The target was the R subunit of a restriction endonuclease from Flavobacteriales; the sequence used may be a single domain of it. Restriction endonucleases are enzymes that cut DNA.

Target sequence: MVALHFRPYTFRFKNKENKRLIFDPVRKLFVVLTPEEWVRQHVIQWLLIDKSQSPHLMSVERQITYNNMVKRCDIVVYHPDGRIKLIVECKAPEIPLDQSTFDQIARYNLVLEADYLMVSNGLKHIYCLVDQKEKAYSFLEDLPF

The site combined strand residues (Lys28, Leu29, Met58, Ser59, Arg62 and Tyr78) with loop residues (Val26, Arg27, His56, Leu57, Pro80, Asp81, Gly82 and Ile84). It therefore offered a greasy, partly aromatic surface edged by positive charge. The binder was a minibinder of 63 residues that met this surface with two helices.

Starting binder sequence: MISKKYLREIEQLLGENFIDFYRAVARLLKKYGVSEEEAKEILDELINIKERIDKEIERRIEQ

Structure prediction before any mutation:
Amino acid sequence: MVALHFRPYTFRFKNKENKRLIFDPVRKLFVVLTPEEWVRQHVIQWLLIDKSQSPHLMSVERQITYNNMVKRCDIVVYHPDGRIKLIVECKAPEIPLDQSTFDQIARYNLVLEADYLMVSNGLKHIYCLVDQKEKAYSFLEDLPF
Amino acid sequence: MISKKYLREIEQLLGENFIDFYRAVARLLKKYGVSEEEAKEILDELINIKERIDKEIERRIEQ
Repeated sequence: MVALHFRPYTFRFKNKENKRLIFDPVRKLFVVLTPEEWVRQHVIQWLLIDKSQSPHLMSVERQITYNNMVKRCDIVVYHPDGRIKLIVECKAPEIPLDQSTFDQIARYNLVLEADYLMVSNGLKHIYCLVDQKEKAYSFLEDLPF
Repeated sequence: MISKKYLREIEQLLGENFIDFYRAVARLLKKYGVSEEEAKEILDELINIKERIDKEIERRIEQ
């Protein structure tokens, strides 16, 4: 797999039916290792280790229903009171991050109301603070938690 | 006694849906004006239950 712009983390792998699998510590299962999954698992480790987020207050590749809208979110981090703190969209490293990537996550956030947004292809990371009241976004150098 | 086959499926459903349940409980506690201290105790107990489920799932993965 490609080296990503993250600290090195320790991962669990296994092989099954000629596929390499990677362990997801939030979902507690092995999933097929794809370029996008490689990015997702690095973001998960960064959140758990470097941002000290609880795996019990995270969801991964989960459908979220909100006001009859259905959205499959790559990674969601929740506040202890149940509000959404962060939504992350992960892309494979060969996919450049562009305006349409950010527009998509921003559009869903009108309903989901996360405090922060993140988009990553593992080589470039974009962080955003959302002001729900003013419906404004501020780009950040890192997440402040 | 529930068959191990069904227990595995039940634990997976709880693991996959835990956060929705957690958030629903948090909303109900707020709606009914439960104190912040009591709400925290209840939500922390939900986290403890999830941790026990996760440990059981992890134990089965290692087998």

All structures and outcomes described here were computed, and no binding was measured. In the starting model, helix 1 of the binder supplied most of the contacts. Its Ile19 lay against target Leu57 and Tyr78, its Tyr22 against Leu57 and Pro80, and its Asp20 formed a salt bridge with target Arg62. Binder Arg23 hydrogen-bonded to the backbone of target Gly82. From helix 2, binder Ile47, Lys50 and Glu51 gathered around target His56. Each mutant below was compared with the baseline, meaning the best design up to that point.

The first mutant carried Phe18Tyr + Lys50Ser, and our model estimated that the pair diminished binding. Phe18, on helix 1, had only grazed target His56, whereas Tyr18 rested firmly against it. Lys50, on helix 2, had packed on the same histidine, and Ser50 largely lost that contact. Binder Tyr22 also shifted, giving up its hydrogen bond and packing at target Pro80. Serine's short side chain may have left His56 poorly covered, but the two mutations were not separated. The baseline stayed as it was.

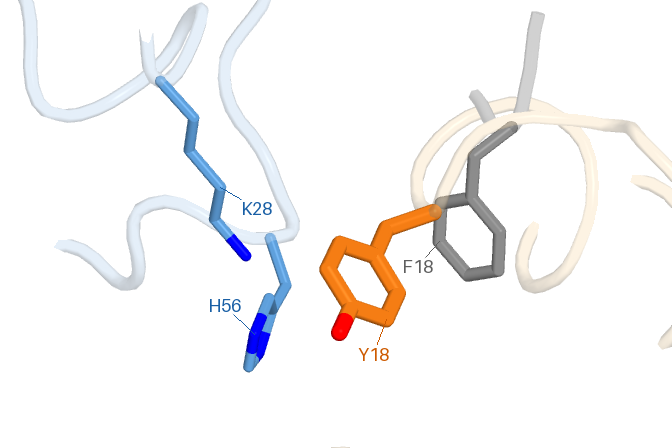
Close-up of Phe18Tyr near target Lys28 and His56, with the old side chain in gray, the new one in orange and target residues in blue. The close-ups each come from a single predicted structure, whose polar contacts are dashed; the description keeps to bonds found in a majority of the models.

The next mutant was Asp44Ser, on helix 2. For binding to the target, this mutation was predicted to be beneficial. Neither Asp44 nor Ser44 had a steady contact with the target. Elsewhere, binder Gln12 came to rest on target Leu29, while binder Asp54 lost a hydrogen bond to target His56. These small shifts do not clearly explain the gain. Asp44Ser was carried forward into the new baseline.

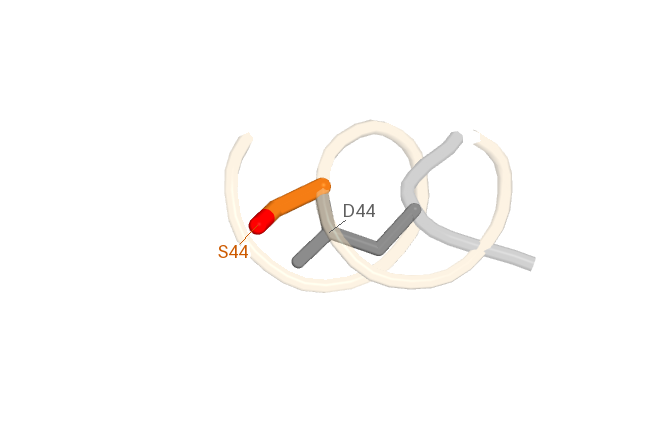
Close-up of Asp44Ser, with no target residue near enough to be drawn.

The Lys50Arg variant showed much poorer predicted binding. In the baseline, Lys50 packed on target His56 despite sitting near the like-charged Lys28 of the target. With Arg50 the model found no reliable placement, so no new contacts could be read. Arginine keeps the positive charge but has a bulkier head group, which suggests that charge alone did not satisfy this position. The baseline was retained.

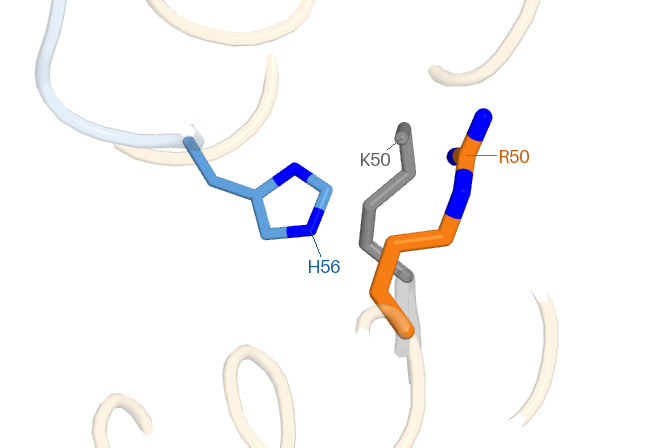
Close-up of Lys50Arg beside target His56.

Computationally, the binder carrying Glu16Asp + Arg23Lys bound far less favorably than the baseline. Both residues lie on helix 1. Glu16 had used its backbone to hydrogen-bond to target Arg62, while the Arg23 side chain packed on target Tyr78 and hydrogen-bonded to the backbone of Gly82. The mutant gave no trustworthy pose. Both replacements preserved charge while changing side-chain size, so fit may have mattered more than charge, though the pair cannot show which mutation was responsible. Neither was kept.

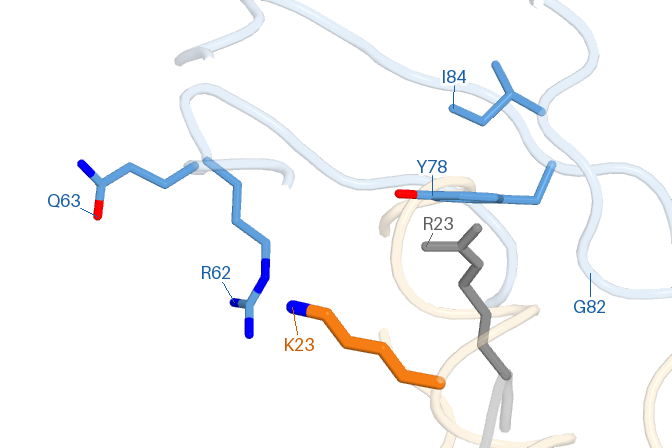
Close-up of Arg23Lys laid onto the earlier design's pose, with target Arg62, Gln63, Tyr78, Gly82 and Ile84.

The predicted effect of Ile19Val on binding was strongly unfavorable. Ile19 sat in the middle of the helix 1 face, packed between target Leu57 and Tyr78. Valine is also nonpolar but slightly smaller, and with it the model no longer settled on a dependable arrangement. The likely reading is that this spot needed isoleucine's full bulk. The baseline did not change.

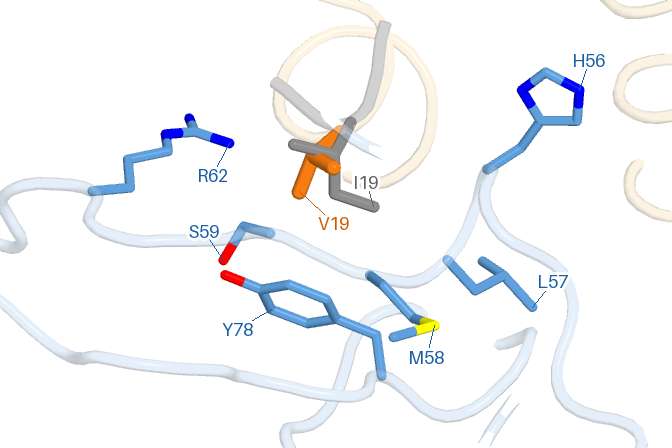
Close-up of Ile19Val among target His56, Leu57, Met58, Ser59, Arg62 and Tyr78.

With Glu16Arg + Lys50Thr, the binder likely ranked far below the baseline. Glu16 had met target Arg62 through its backbone, and Lys50 had covered target His56. The mutant's interface could not be modelled with confidence. Arg16 would have brought a positive charge toward the positively charged Arg62, and this may have contributed, but the shorter, uncharged Thr50 was changed at the same time. The pair was dropped.

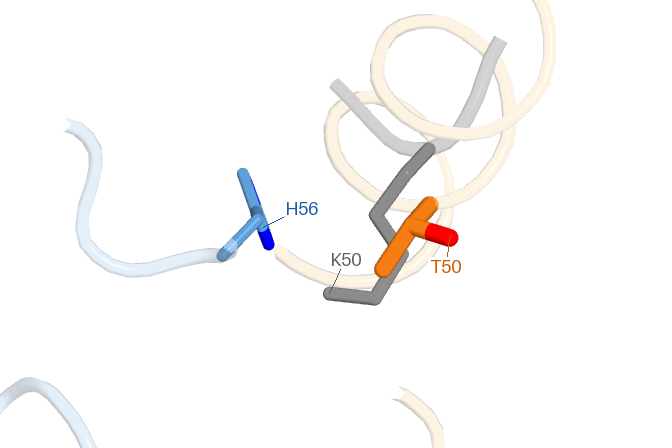
Close-up of Lys50Thr beside target His56.

Our model estimated that Tyr22Phe + Glu51Gly did not appreciably change binding. Tyr22, on helix 1, had packed on target Leu57 and Pro80 and hydrogen-bonded to the backbone of Pro80. Phe22 lacked the hydroxyl and so the hydrogen bond, but it kept both packing contacts and added target Gly82. On helix 2, Gly51 lost most of Glu51's contact with target His56. Retained aromatic packing may have offset the missing hydrogen bond. With no predicted gain, the baseline stood.

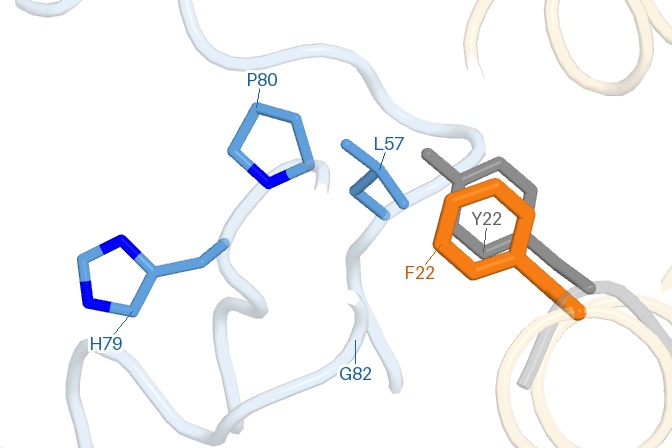
Close-up of Tyr22Phe with target Leu57, His79, Pro80 and Gly82.

For binding to the target, Phe18Met was predicted to be very harmful. By this stage the baseline's Phe18 packed on target His56. Methionine is nonpolar too, but it is flexible and has no aromatic ring, and the model could not place the mutant reliably. An aromatic partner for His56 therefore seems to have been worth keeping here. Phe18 remained in the baseline.

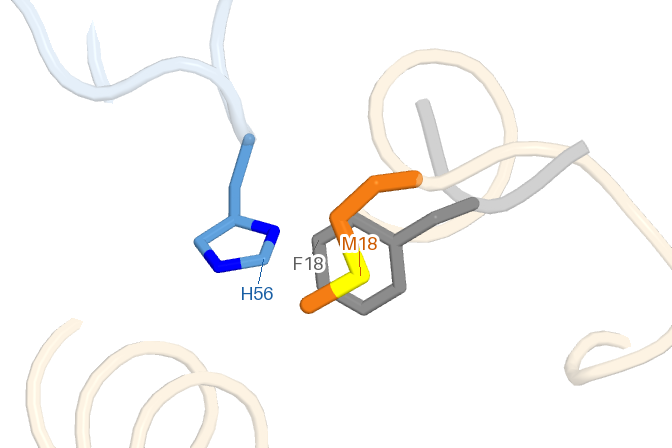
Close-up of Phe18Met beside target His56.

The Ile47Pro variant showed far poorer predicted binding. Ile47 lies on helix 2, where it packed on target His56 and Leu57. No convincing pose emerged with Pro47. Proline disfavors the interior of a helix, so the mutation probably disturbed the helix itself as well as the contact surface. The baseline was unchanged.

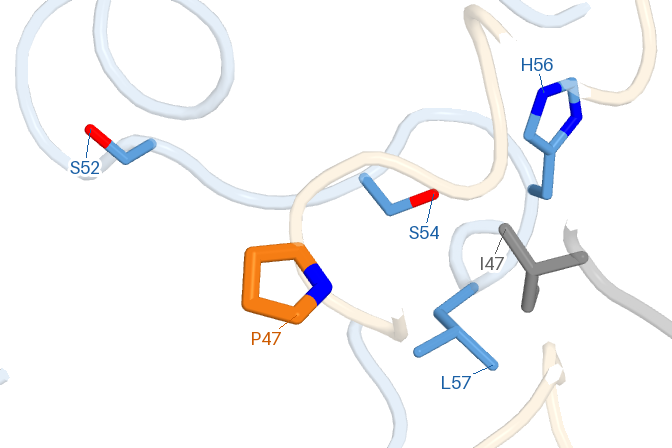
Close-up of Ile47Pro laid onto the earlier design's pose, with target Ser52, Ser54, His56 and Leu57.

Computationally, the binder carrying Glu51Lys bound far less favorably than the baseline. Glu51, on helix 2, had rested on target His56, and the lysine version yielded no interface that could be trusted. The mutation reversed the charge on a face near target Lys28, so added repulsion is a plausible cause. Glu51 was kept.

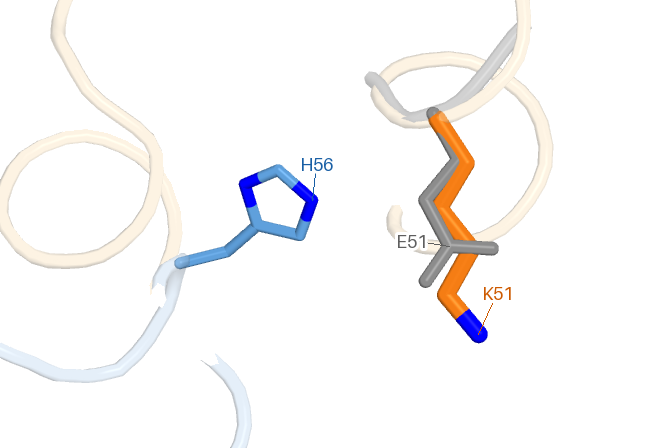
Close-up of Glu51Lys laid onto the earlier design's pose, beside target His56.

The predicted effect of Ile47Val on binding was essentially null. Val47 still packed on target His56, although the contact that Ile47 had made with target Leu57 was gone. Both side chains are nonpolar and similar in shape, which may be why the smaller one was tolerated. Ile47 stayed in the baseline because valine offered no predicted advantage.

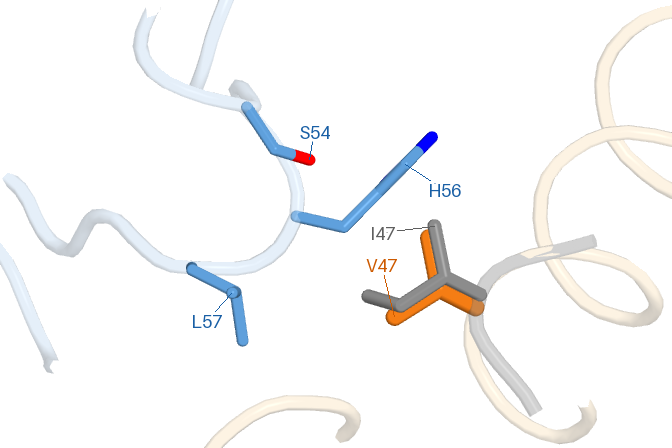
Close-up of Ile47Val with target Ser54, His56 and Leu57.

With Asp54Ala, the binder likely ranked alongside the baseline. Asp54, on helix 2, had formed a salt bridge with target Lys28, and Ala54 had no steady contact with the target. Losing an opposite-charge pair would be expected to cost something, yet little cost was predicted, perhaps because this salt bridge was exposed to water. The baseline kept Asp54.

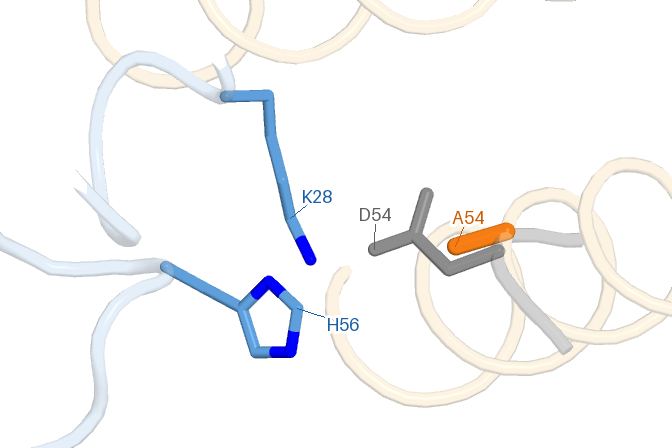
Close-up of Asp54Ala near target Lys28 and His56.

Our model estimated that Ile19Phe greatly diminished binding. Ile19 still packed on target Leu57 and Tyr78 in the baseline, but the model lost a dependable pose once phenylalanine took its place. The larger aromatic ring was probably too big for the space. Together with the valine result, this suggests a closely fitted position. Ile19 was retained.

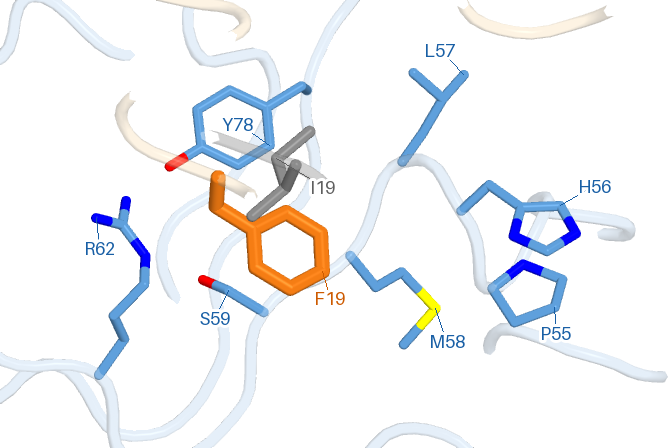
Close-up of Ile19Phe among target Pro55, His56, Leu57, Met58, Ser59, Arg62 and Tyr78.

The following mutant combined Tyr6Glu, on helix 1, with Glu41Arg, on helix 2. For binding to the target, the pair was predicted to be beneficial. Neither position had a steady target contact before or after. The only noted change was that binder Arg8 came close to target Arg12, a like-charge approach that would not be expected to help. The contacts thus leave the gain unexplained, and the two mutations cannot be credited separately. Both entered the baseline.

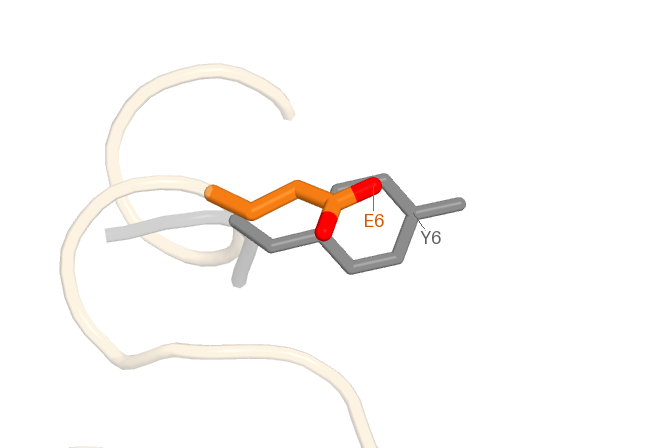
Close-up of Tyr6Glu, with no target residue near enough to be drawn.

The Gly15Ala variant showed better predicted binding. Gly15, on helix 1, had only brushed target Val26, whereas Ala15 packed on target Arg27 and Lys28. Nearby binder Gln12 gained packing on target Lys28 and a side-chain hydrogen bond to its backbone, and the close approach of binder Arg8 to target Arg12 disappeared. Alanine's small nonpolar side chain probably filled space that glycine had left empty. Gly15Ala joined the baseline.

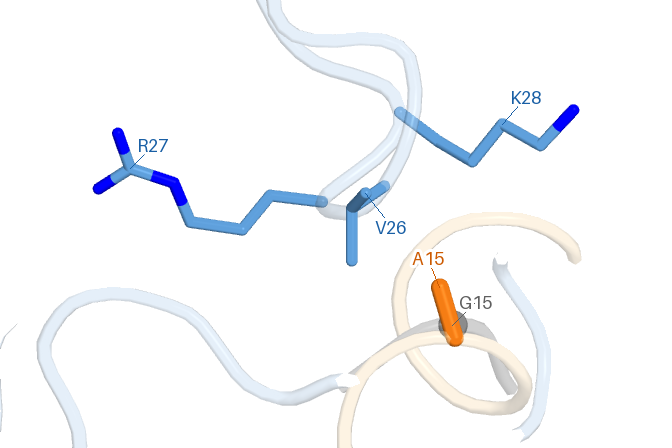
Close-up of Gly15Ala with target Val26, Arg27 and Lys28.

Computationally, the binder carrying Ala15Asp + Leu43Val bound far less favorably than the baseline. Asp15 formed a salt bridge with target Lys28 but lost the packing on target Arg27, and binder Gln12 gave up both of its contacts with Lys28. On helix 2, Leu43 had only skimmed target Pro80 and Asp81, while Val43 packed on Pro80. Apparently the new salt bridge did not compensate for what the larger, charged side chain displaced, although the part played by Leu43Val is unknown. Ala15 and Leu43 were retained.

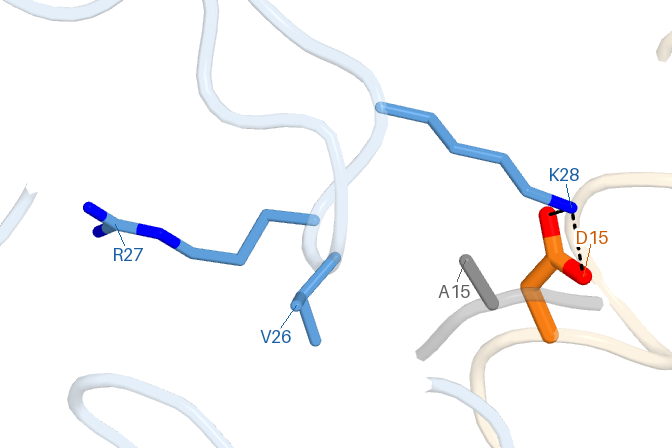
Close-up of Ala15Asp with target Val26, Arg27 and Lys28.

The predicted effect of Tyr22Phe + Lys50Gln on binding was unfavorable. Phe22 again lost the hydrogen bond to the backbone of target Pro80 while keeping its packing and adding Gly82. Gln50 still packed on target His56 but lacked the hydrogen bond that Lys50 had made to it. Binder Ala15 and Ile47 also lost contacts, with target Arg27 and His56 respectively. Since Tyr22Phe had been tolerated beside another mutation, the loss of lysine is the likelier cause, though this was not isolated. The baseline held.

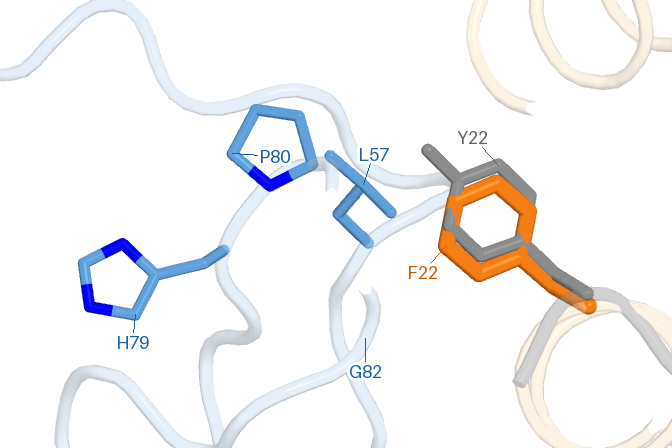
Close-up of Tyr22Phe with target Leu57, His79, Pro80 and Gly82.

With Glu11Arg, the binder likely ranked alongside the baseline. Both Glu11 and Arg11, on helix 1, packed on target Lys28. With arginine, however, binder Gln12 lost its packing and hydrogen bond at that lysine. Placing like charges together would be expected to hurt, but the contact may have relied mainly on the nonpolar parts of these long side chains. The baseline kept Glu11.

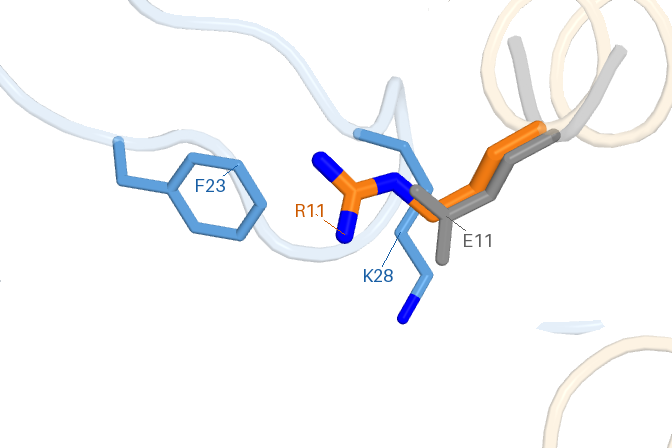
Close-up of Glu11Arg with target Phe23 and Lys28.

The best design overall therefore combined Tyr6Glu, Gly15Ala, Glu41Arg and Asp44Ser. It was predicted to bind far better than the starting design, through a confidently modelled interface.

Final binder sequence: MISKKELREIEQLLAENFIDFYRAVARLLKKYGVSEEEAKRILSELINIKERIDKEIERRIEQ

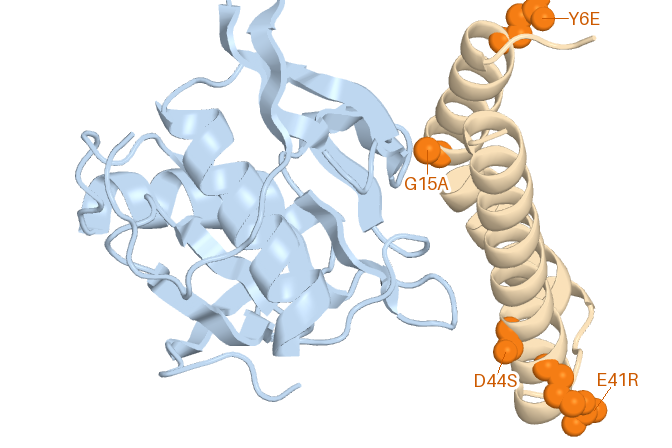
The whole final complex, with the target in pale blue, the binder in pale orange and the side chains that differ from the start shown as orange spheres.

For this target, the predictions favored a closely packed helix 1. Position 19 needed isoleucine, since both a smaller and a larger nonpolar residue were predicted to be far worse against target Leu57 and Tyr78. Position 18 favored phenylalanine against target His56; methionine failed alone, while tyrosine was tested only beside a second mutation. Position 22 called for an aromatic ring over target Leu57 and Pro80, and its hydroxyl appeared dispensable in one pairing. Position 15 favored a small nonpolar residue near target Arg27 and Lys28, with aspartate doubtful because it was tested only in a pair.

On helix 2, position 47 accepted isoleucine or valine but not proline. Position 50 favored lysine over target His56: arginine failed alone, and serine, threonine and glutamine all appeared in weaker pairs. Lysine at position 51 was best avoided, whereas the salt bridge from position 54 seemed optional. Glu16 and Arg23 were best left alone, although their substitutions were never tested singly. Finally, some predicted gains came from positions without target contacts, so the visible interface did not account for everything.